Client: The target is a bacterial MTH1187 family thiamine-binding protein: MATASLTISADTGDGIREYVAIALDVLDELGIHYELTSMATNMEGDVATLCHALTLIHERCHAHGAVRVGSLLKIDDRIDTAQTLASKIQHVQAYRARASAKG

The starting antibody Fv, numbered sequentially along each chain, is: VH: QVQLQQSRAELARPGASVKMSCKASGYTFTNYFMQWVKQRPGQALEWIGYINTQDGATKNNQKFKDKATLTADKSSSTAYMQLSSLTSDDSAVYYCARGLITFGYWGQGTTLTVSS VL: DIVLTQSPAILSVTPGDSVSLSCRASQSASYILHWYQQRSHESPRLLITYFNSRRSGIPSRFSGNGSGTDFTLNINSVETEDFGMYFCQQAFDFIATFGGGTKLEIK

Consultant: All structures here are computed, as is every verdict on whether binding rises, falls or holds; nothing is measured.

Client: With H: and L: marking the antibody's heavy and light chains, and target residues unprefixed, does H:D55N plus L:Y50K strengthen or weaken the complex?

Consultant: It is predicted to weaken it, leaving no reliable pose. In the starting design, H:Asp55 forms a salt bridge with Arg17, while L:Tyr50 lies against Arg60 and hydrogen-bonds to His64. Asparagine removes a complementary charge, and lysine may be repelled by Arg60. Either could be responsible.

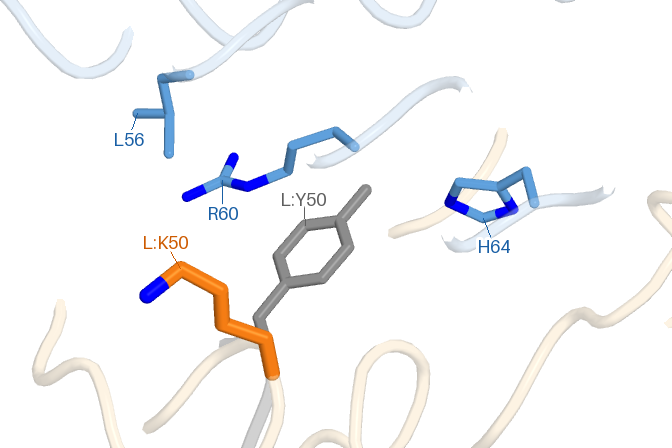
L:Y50K is overlaid on the earlier pose near Leu56, Arg60 and His64, with the old side chain gray, the new one orange and target residues blue. The close-ups each come from a single predicted structure, whose polar contacts are dashed; some don't hold up in repeat predictions, and the text doesn't count them.

Client: Quick sanity check on H:L100R with L:A91S: gain, loss, or wash?

Consultant: A predicted wash. H:Leu100, in CDR-H3, rests on Glu18 and Ala21. Arginine keeps the Ala21 contact and forms a salt bridge with Glu18, but H:Phe33 and H:Tyr50 lose their hold on that glutamate, perhaps cancelling the benefit. L:Ser91 only grazes His64, as alanine does.

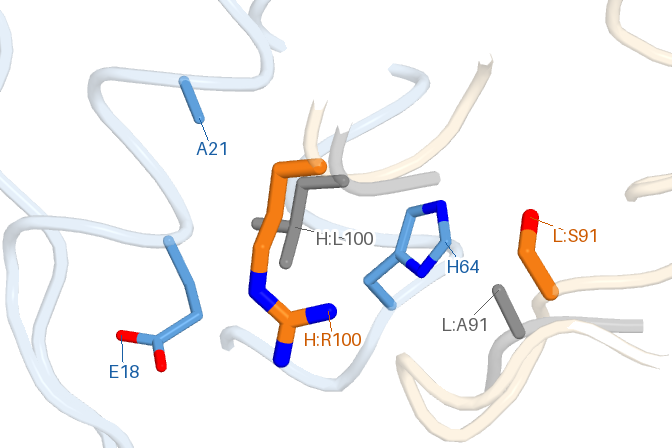
H:L100R and L:A91S are shown with Glu18, Ala21 and His64.

Client: What's the binding outcome of L:F94L?

Consultant: No meaningful shift is predicted. L:Phe94, in CDR-L3, touches Asp14, Glu18, Tyr19 and Ile22, whereas the smaller leucine just brushes Glu18. The pose moves: H:Phe33 trades its partners for Ile16, and H:Tyr32 reaches Leu24. That rearrangement may compensate.

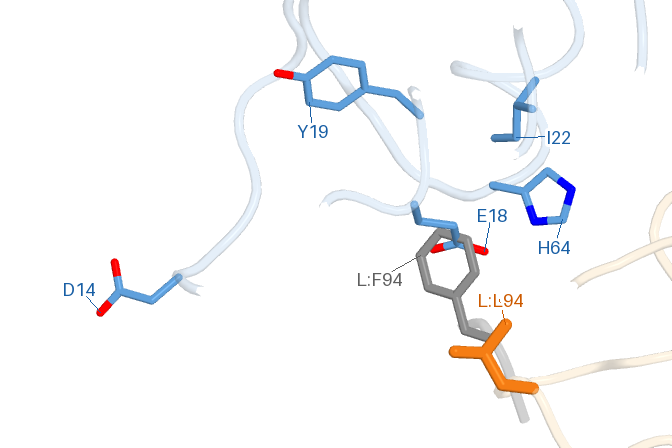
L:F94L is shown with Asp14, Glu18, Tyr19, Ile22 and His64.

Client: Tell me what H:N31Q with L:F94M does to affinity.

Consultant: It lowers predicted affinity, and no dependable pose emerges. Glutamine lengthens the CDR-H1 side chain that sits against Leu36, on a target strand, and methionine replaces the ring at L:94 with a flexible chain. Since leucine is tolerated there, losing the ring is not a sufficient explanation.

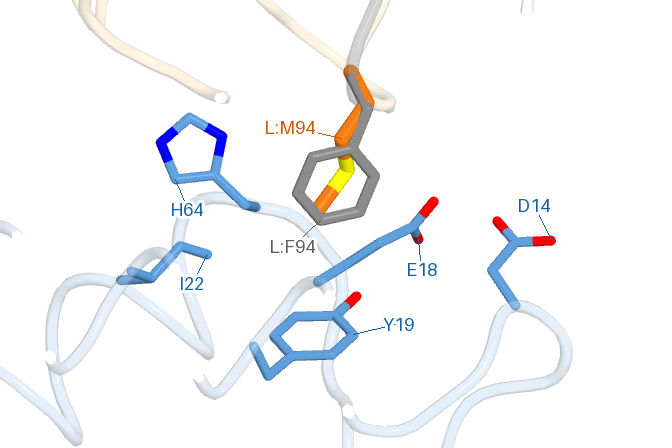
L:F94M is shown with Asp14, Glu18, Tyr19, Ile22 and His64.

Client: Does H:L100F strengthen or weaken the complex?

Consultant: It strengthens it in the prediction, and this variant becomes the current lead. Phenylalanine keeps leucine's contacts with Glu18 and Ala21 and extends to Ile22, probably covering this helix face better. Its backbone hydrogen-bonds to Asp25, as does that of H:Thr102, which also bonds to Glu29. The H:Thr30 backbone engages Arg17. The gain comes despite losing the H:Asp55 salt bridge and the H:Tyr50 bond to Glu18.

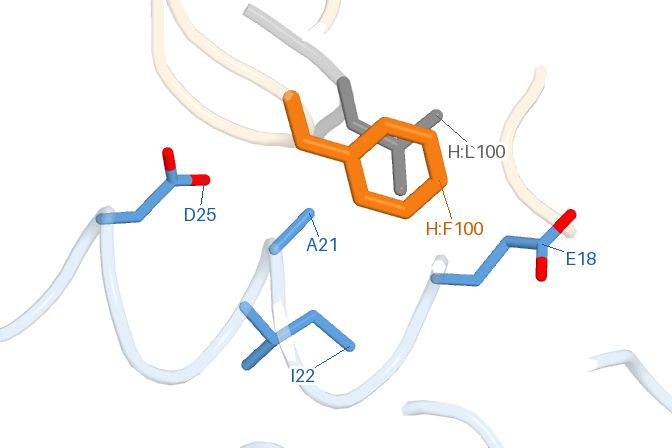
H:L100F is shown with Glu18, Ala21, Ile22 and Asp25.

Client: Is L:S30A a gain, a loss, or a wash?

Consultant: A wash, as modelled. In the current lead this CDR-L1 serine makes no lasting target contact, and neither does alanine, so the hydroxyl seems dispensable.

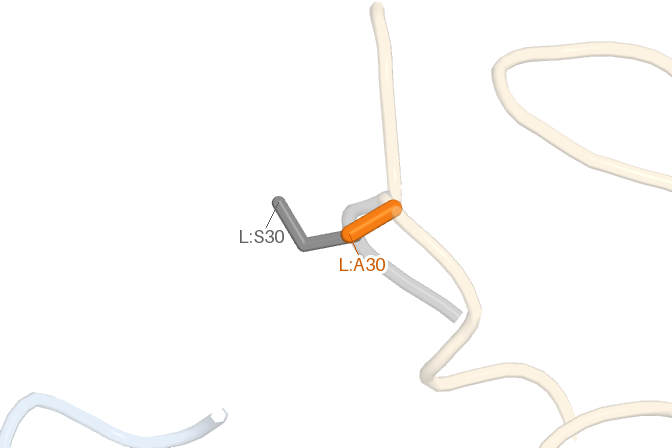
L:S30A is shown with no target residue close enough to draw.

Client: What's the binding outcome of H:I101R with L:S56H?

Consultant: A large predicted reduction, with no trustworthy pose. H:Ile101 nestles against Ile22 and His64 while its backbone bonds to Asp25. A long, charged arginine plausibly fits badly there, especially near Arg60. But L:Ser56 touches Leu30 and shares a backbone hydrogen bond with Glu29, which a bulkier histidine could disturb, so the blame can't be assigned.

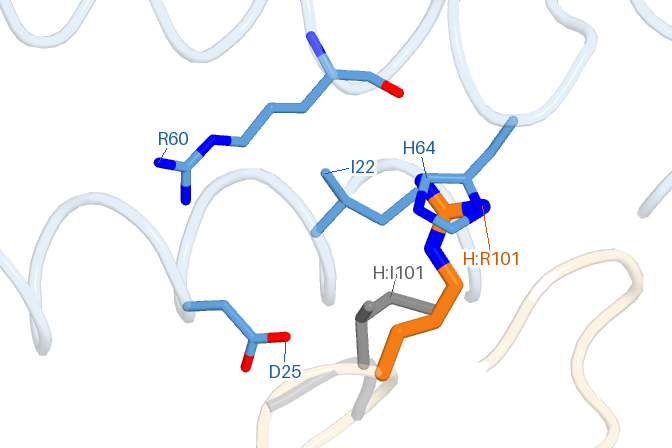
H:I101R is overlaid on the earlier pose near Ile22, Asp25, Arg60 and His64.

Client: Tell me what H:Y32H with L:F94Y does to affinity.

Consultant: It raises predicted affinity substantially, making this variant the current lead, with H:L100F retained. Like the tyrosine it replaces, H:His32 touches Leu24 and hydrogen-bonds to Tyr34, though it no longer packs against that ring. L:Tyr94 keeps phenylalanine's contacts with Glu18 and His64 but leaves Tyr19. These contacts don't explain the gain, and neither substitution can be credited alone.

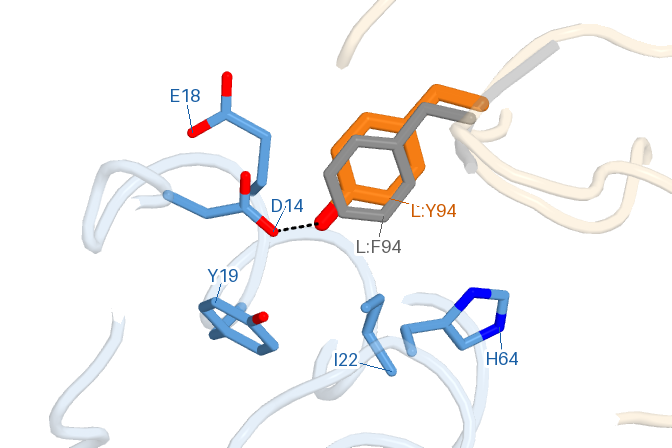
L:F94Y is shown with Asp14, Glu18, Tyr19, Ile22 and His64.

Client: Does H:F100Y with H:T102H strengthen or weaken the complex?

Consultant: It weakens it sharply, by prediction. Tyrosine preserves phenylalanine's contacts, but H:His102 merely leans on Asp25, without threonine's hydrogen bonds to Asp25 and Glu29. L:Thr49 and L:Ser53 also release Arg60, although the serine picks up Glu29. The disrupted polar network is a plausible cause, but the added hydroxyl at H:100 may cost something too.

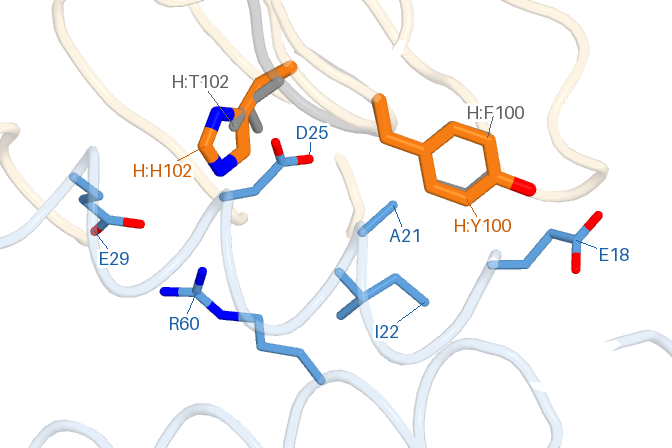
H:F100Y and H:T102H are shown with Glu18, Ala21, Ile22, Asp25, Glu29 and Arg60.

Client: Quick check on H:F103Y: gain, loss, or wash?

Consultant: A computed wash. Neither ring at this CDR-H3 position steadily touches the target. L:Tyr94 slips off His64, at no evident cost.

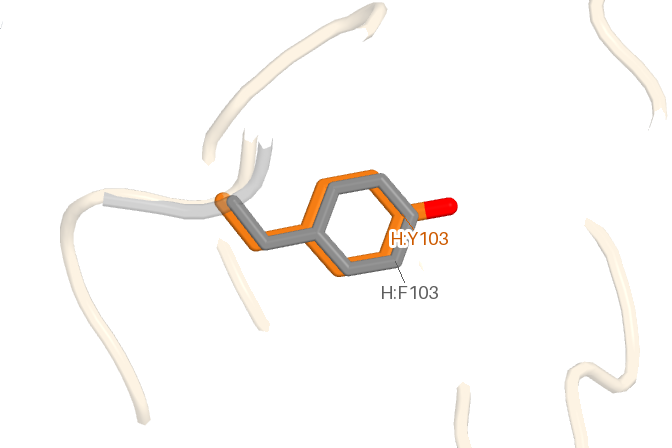
H:F103Y is shown with no target residue near enough to include.

Client: What's the binding outcome of L:S53E?

Consultant: No meaningful shift is expected. This CDR-L2 serine hydrogen-bonds to Arg60. Glutamate could in principle pair with that arginine, but it settles against Leu56 instead, apparently an even trade.

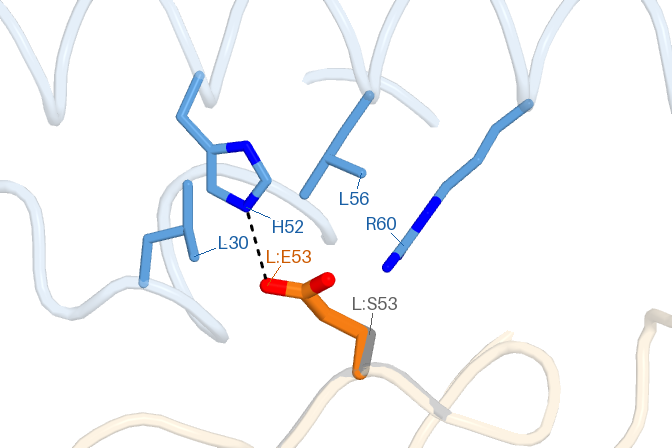
L:S53E is shown with Leu30, His52, Leu56 and Arg60.

Client: Tell me what H:T30V with L:Y31I does to affinity.

Consultant: It leaves predicted affinity about unchanged. H:Thr30 bonds to Arg17 through its backbone, which valine can do equally well. In CDR-L1, isoleucine takes over tyrosine's contact with Ala63, so that contact needs no ring.

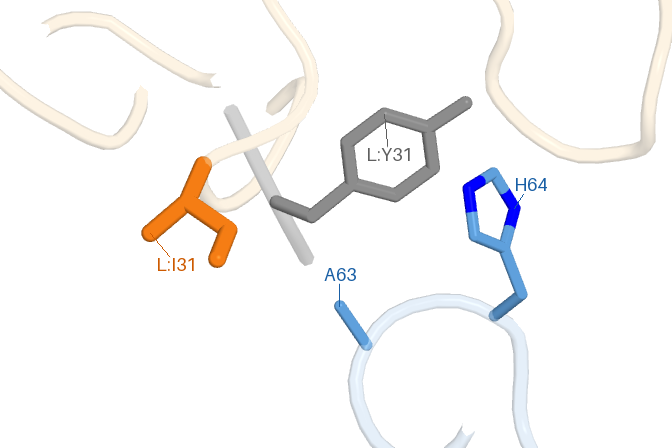
L:Y31I is shown with Ala63 and His64.

Client: Does H:F33Y with L:Y31N strengthen or weaken the complex?

Consultant: It does neither, in the model. H:Tyr33 keeps phenylalanine's contact with Ala21 but not with Arg17, and L:Asn31 loses touch with Ala63. The H:Thr30 bond to Arg17 and the H:Ile101 contact with Ile22 also lapse, while H:Thr102 closes on Glu29. The interface seems to have some slack.

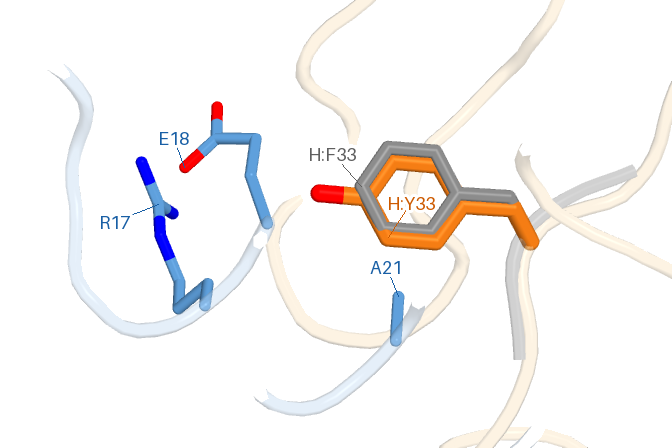
H:F33Y is shown with Arg17, Glu18 and Ala21.

Client: And H:N31D: gain, loss, or wash?

Consultant: A predicted wash. Aspartate is nearly asparagine's shape, and keeps both the Leu36 contact and the backbone bond to Arg17. Its charge forms no salt bridge.

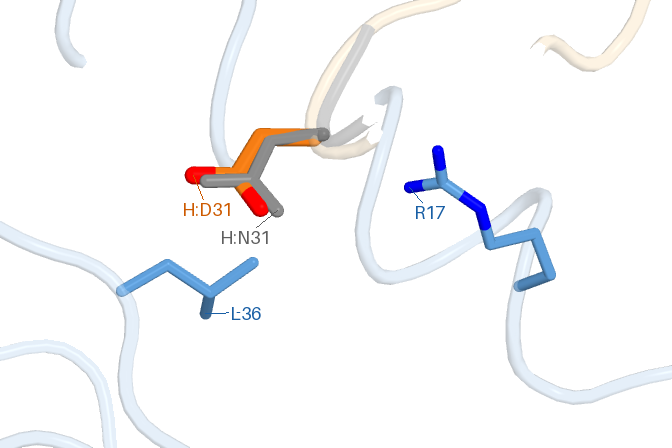
H:N31D is shown with Arg17 and Leu36.

Client: What's the binding outcome of H:A57D?

Consultant: No meaningful shift in predicted binding. This CDR-H2 alanine has no regular target partner, while aspartate forms a salt bridge with Arg17, and H:Asp55 regains its own. However, H:Thr30, H:Phe33 and H:Gln54 all let go of Arg17, so the arginine seems simply to swap partners.

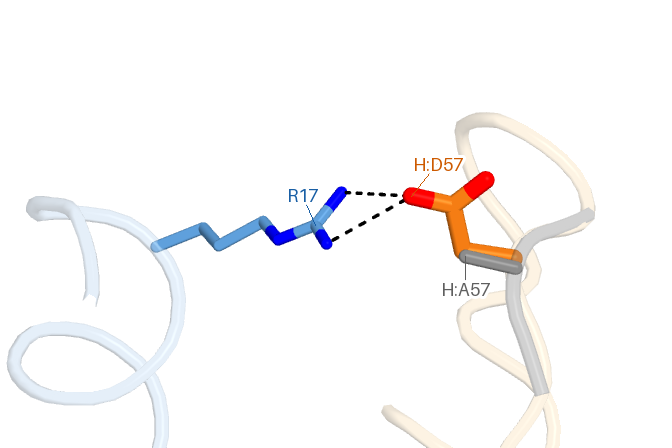
H:A57D is shown with Arg17.

Client: Which design comes out best overall?

Consultant: The one carrying H:L100F, H:Y32H and L:F94Y, which has a confidently modelled interface and is predicted to bind far better than the start: VH: QVQLQQSRAELARPGASVKMSCKASGYTFTNHFMQWVKQRPGQALEWIGYINTQDGATKNNQKFKDKATLTADKSSSTAYMQLSSLTSDDSAVYYCARGFITFGYWGQGTTLTVSS VL: DIVLTQSPAILSVTPGDSVSLSCRASQSASYILHWYQQRSHESPRLLITYFNSRRSGIPSRFSGNGSGTDFTLNINSVETEDFGMYFCQQAFDYIATFGGGTKLEIK

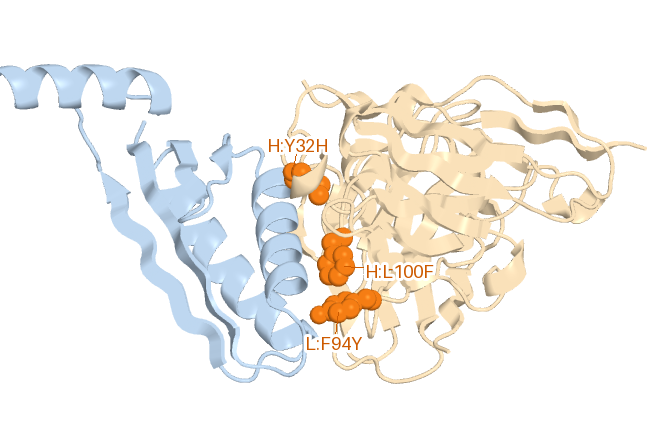
The whole final complex has the target in pale blue, the binder in pale orange and the side chains that differ from the start as orange spheres.

Client: So what does this target want from a binder?

Consultant: The predictions favor CDR-H3 lying along the helix that runs through Glu18 to Glu29. They prefer phenylalanine at H:100 over Ala21 and Ile22, the only gain traced to a single substitution. Beside it, the best design keeps hydrophobic H:Ile101 against Ile22 and His64, small polar H:Thr102 at Glu29, backbone bonds to Asp25, and a salt bridge from H:Arg98 to Asp28.

On the flanks, they favor H:His32 at Leu24 and Tyr34 together with L:Tyr94 at Glu18 and His64. Aromatic L:Tyr50 covers Arg60 and His64, and little L:Ser56 lies close to Glu29 and Leu30.

They caution against positive charge at H:101 or L:50, bulk at H:102 or L:56, and combining H:Gln31 with L:Met94, though all that evidence comes from paired substitutions. New salt bridges to Arg17 or Glu18 bring no predicted gain where they displace existing contacts, and the changes tried at L:30, L:31 and H:103 make little difference.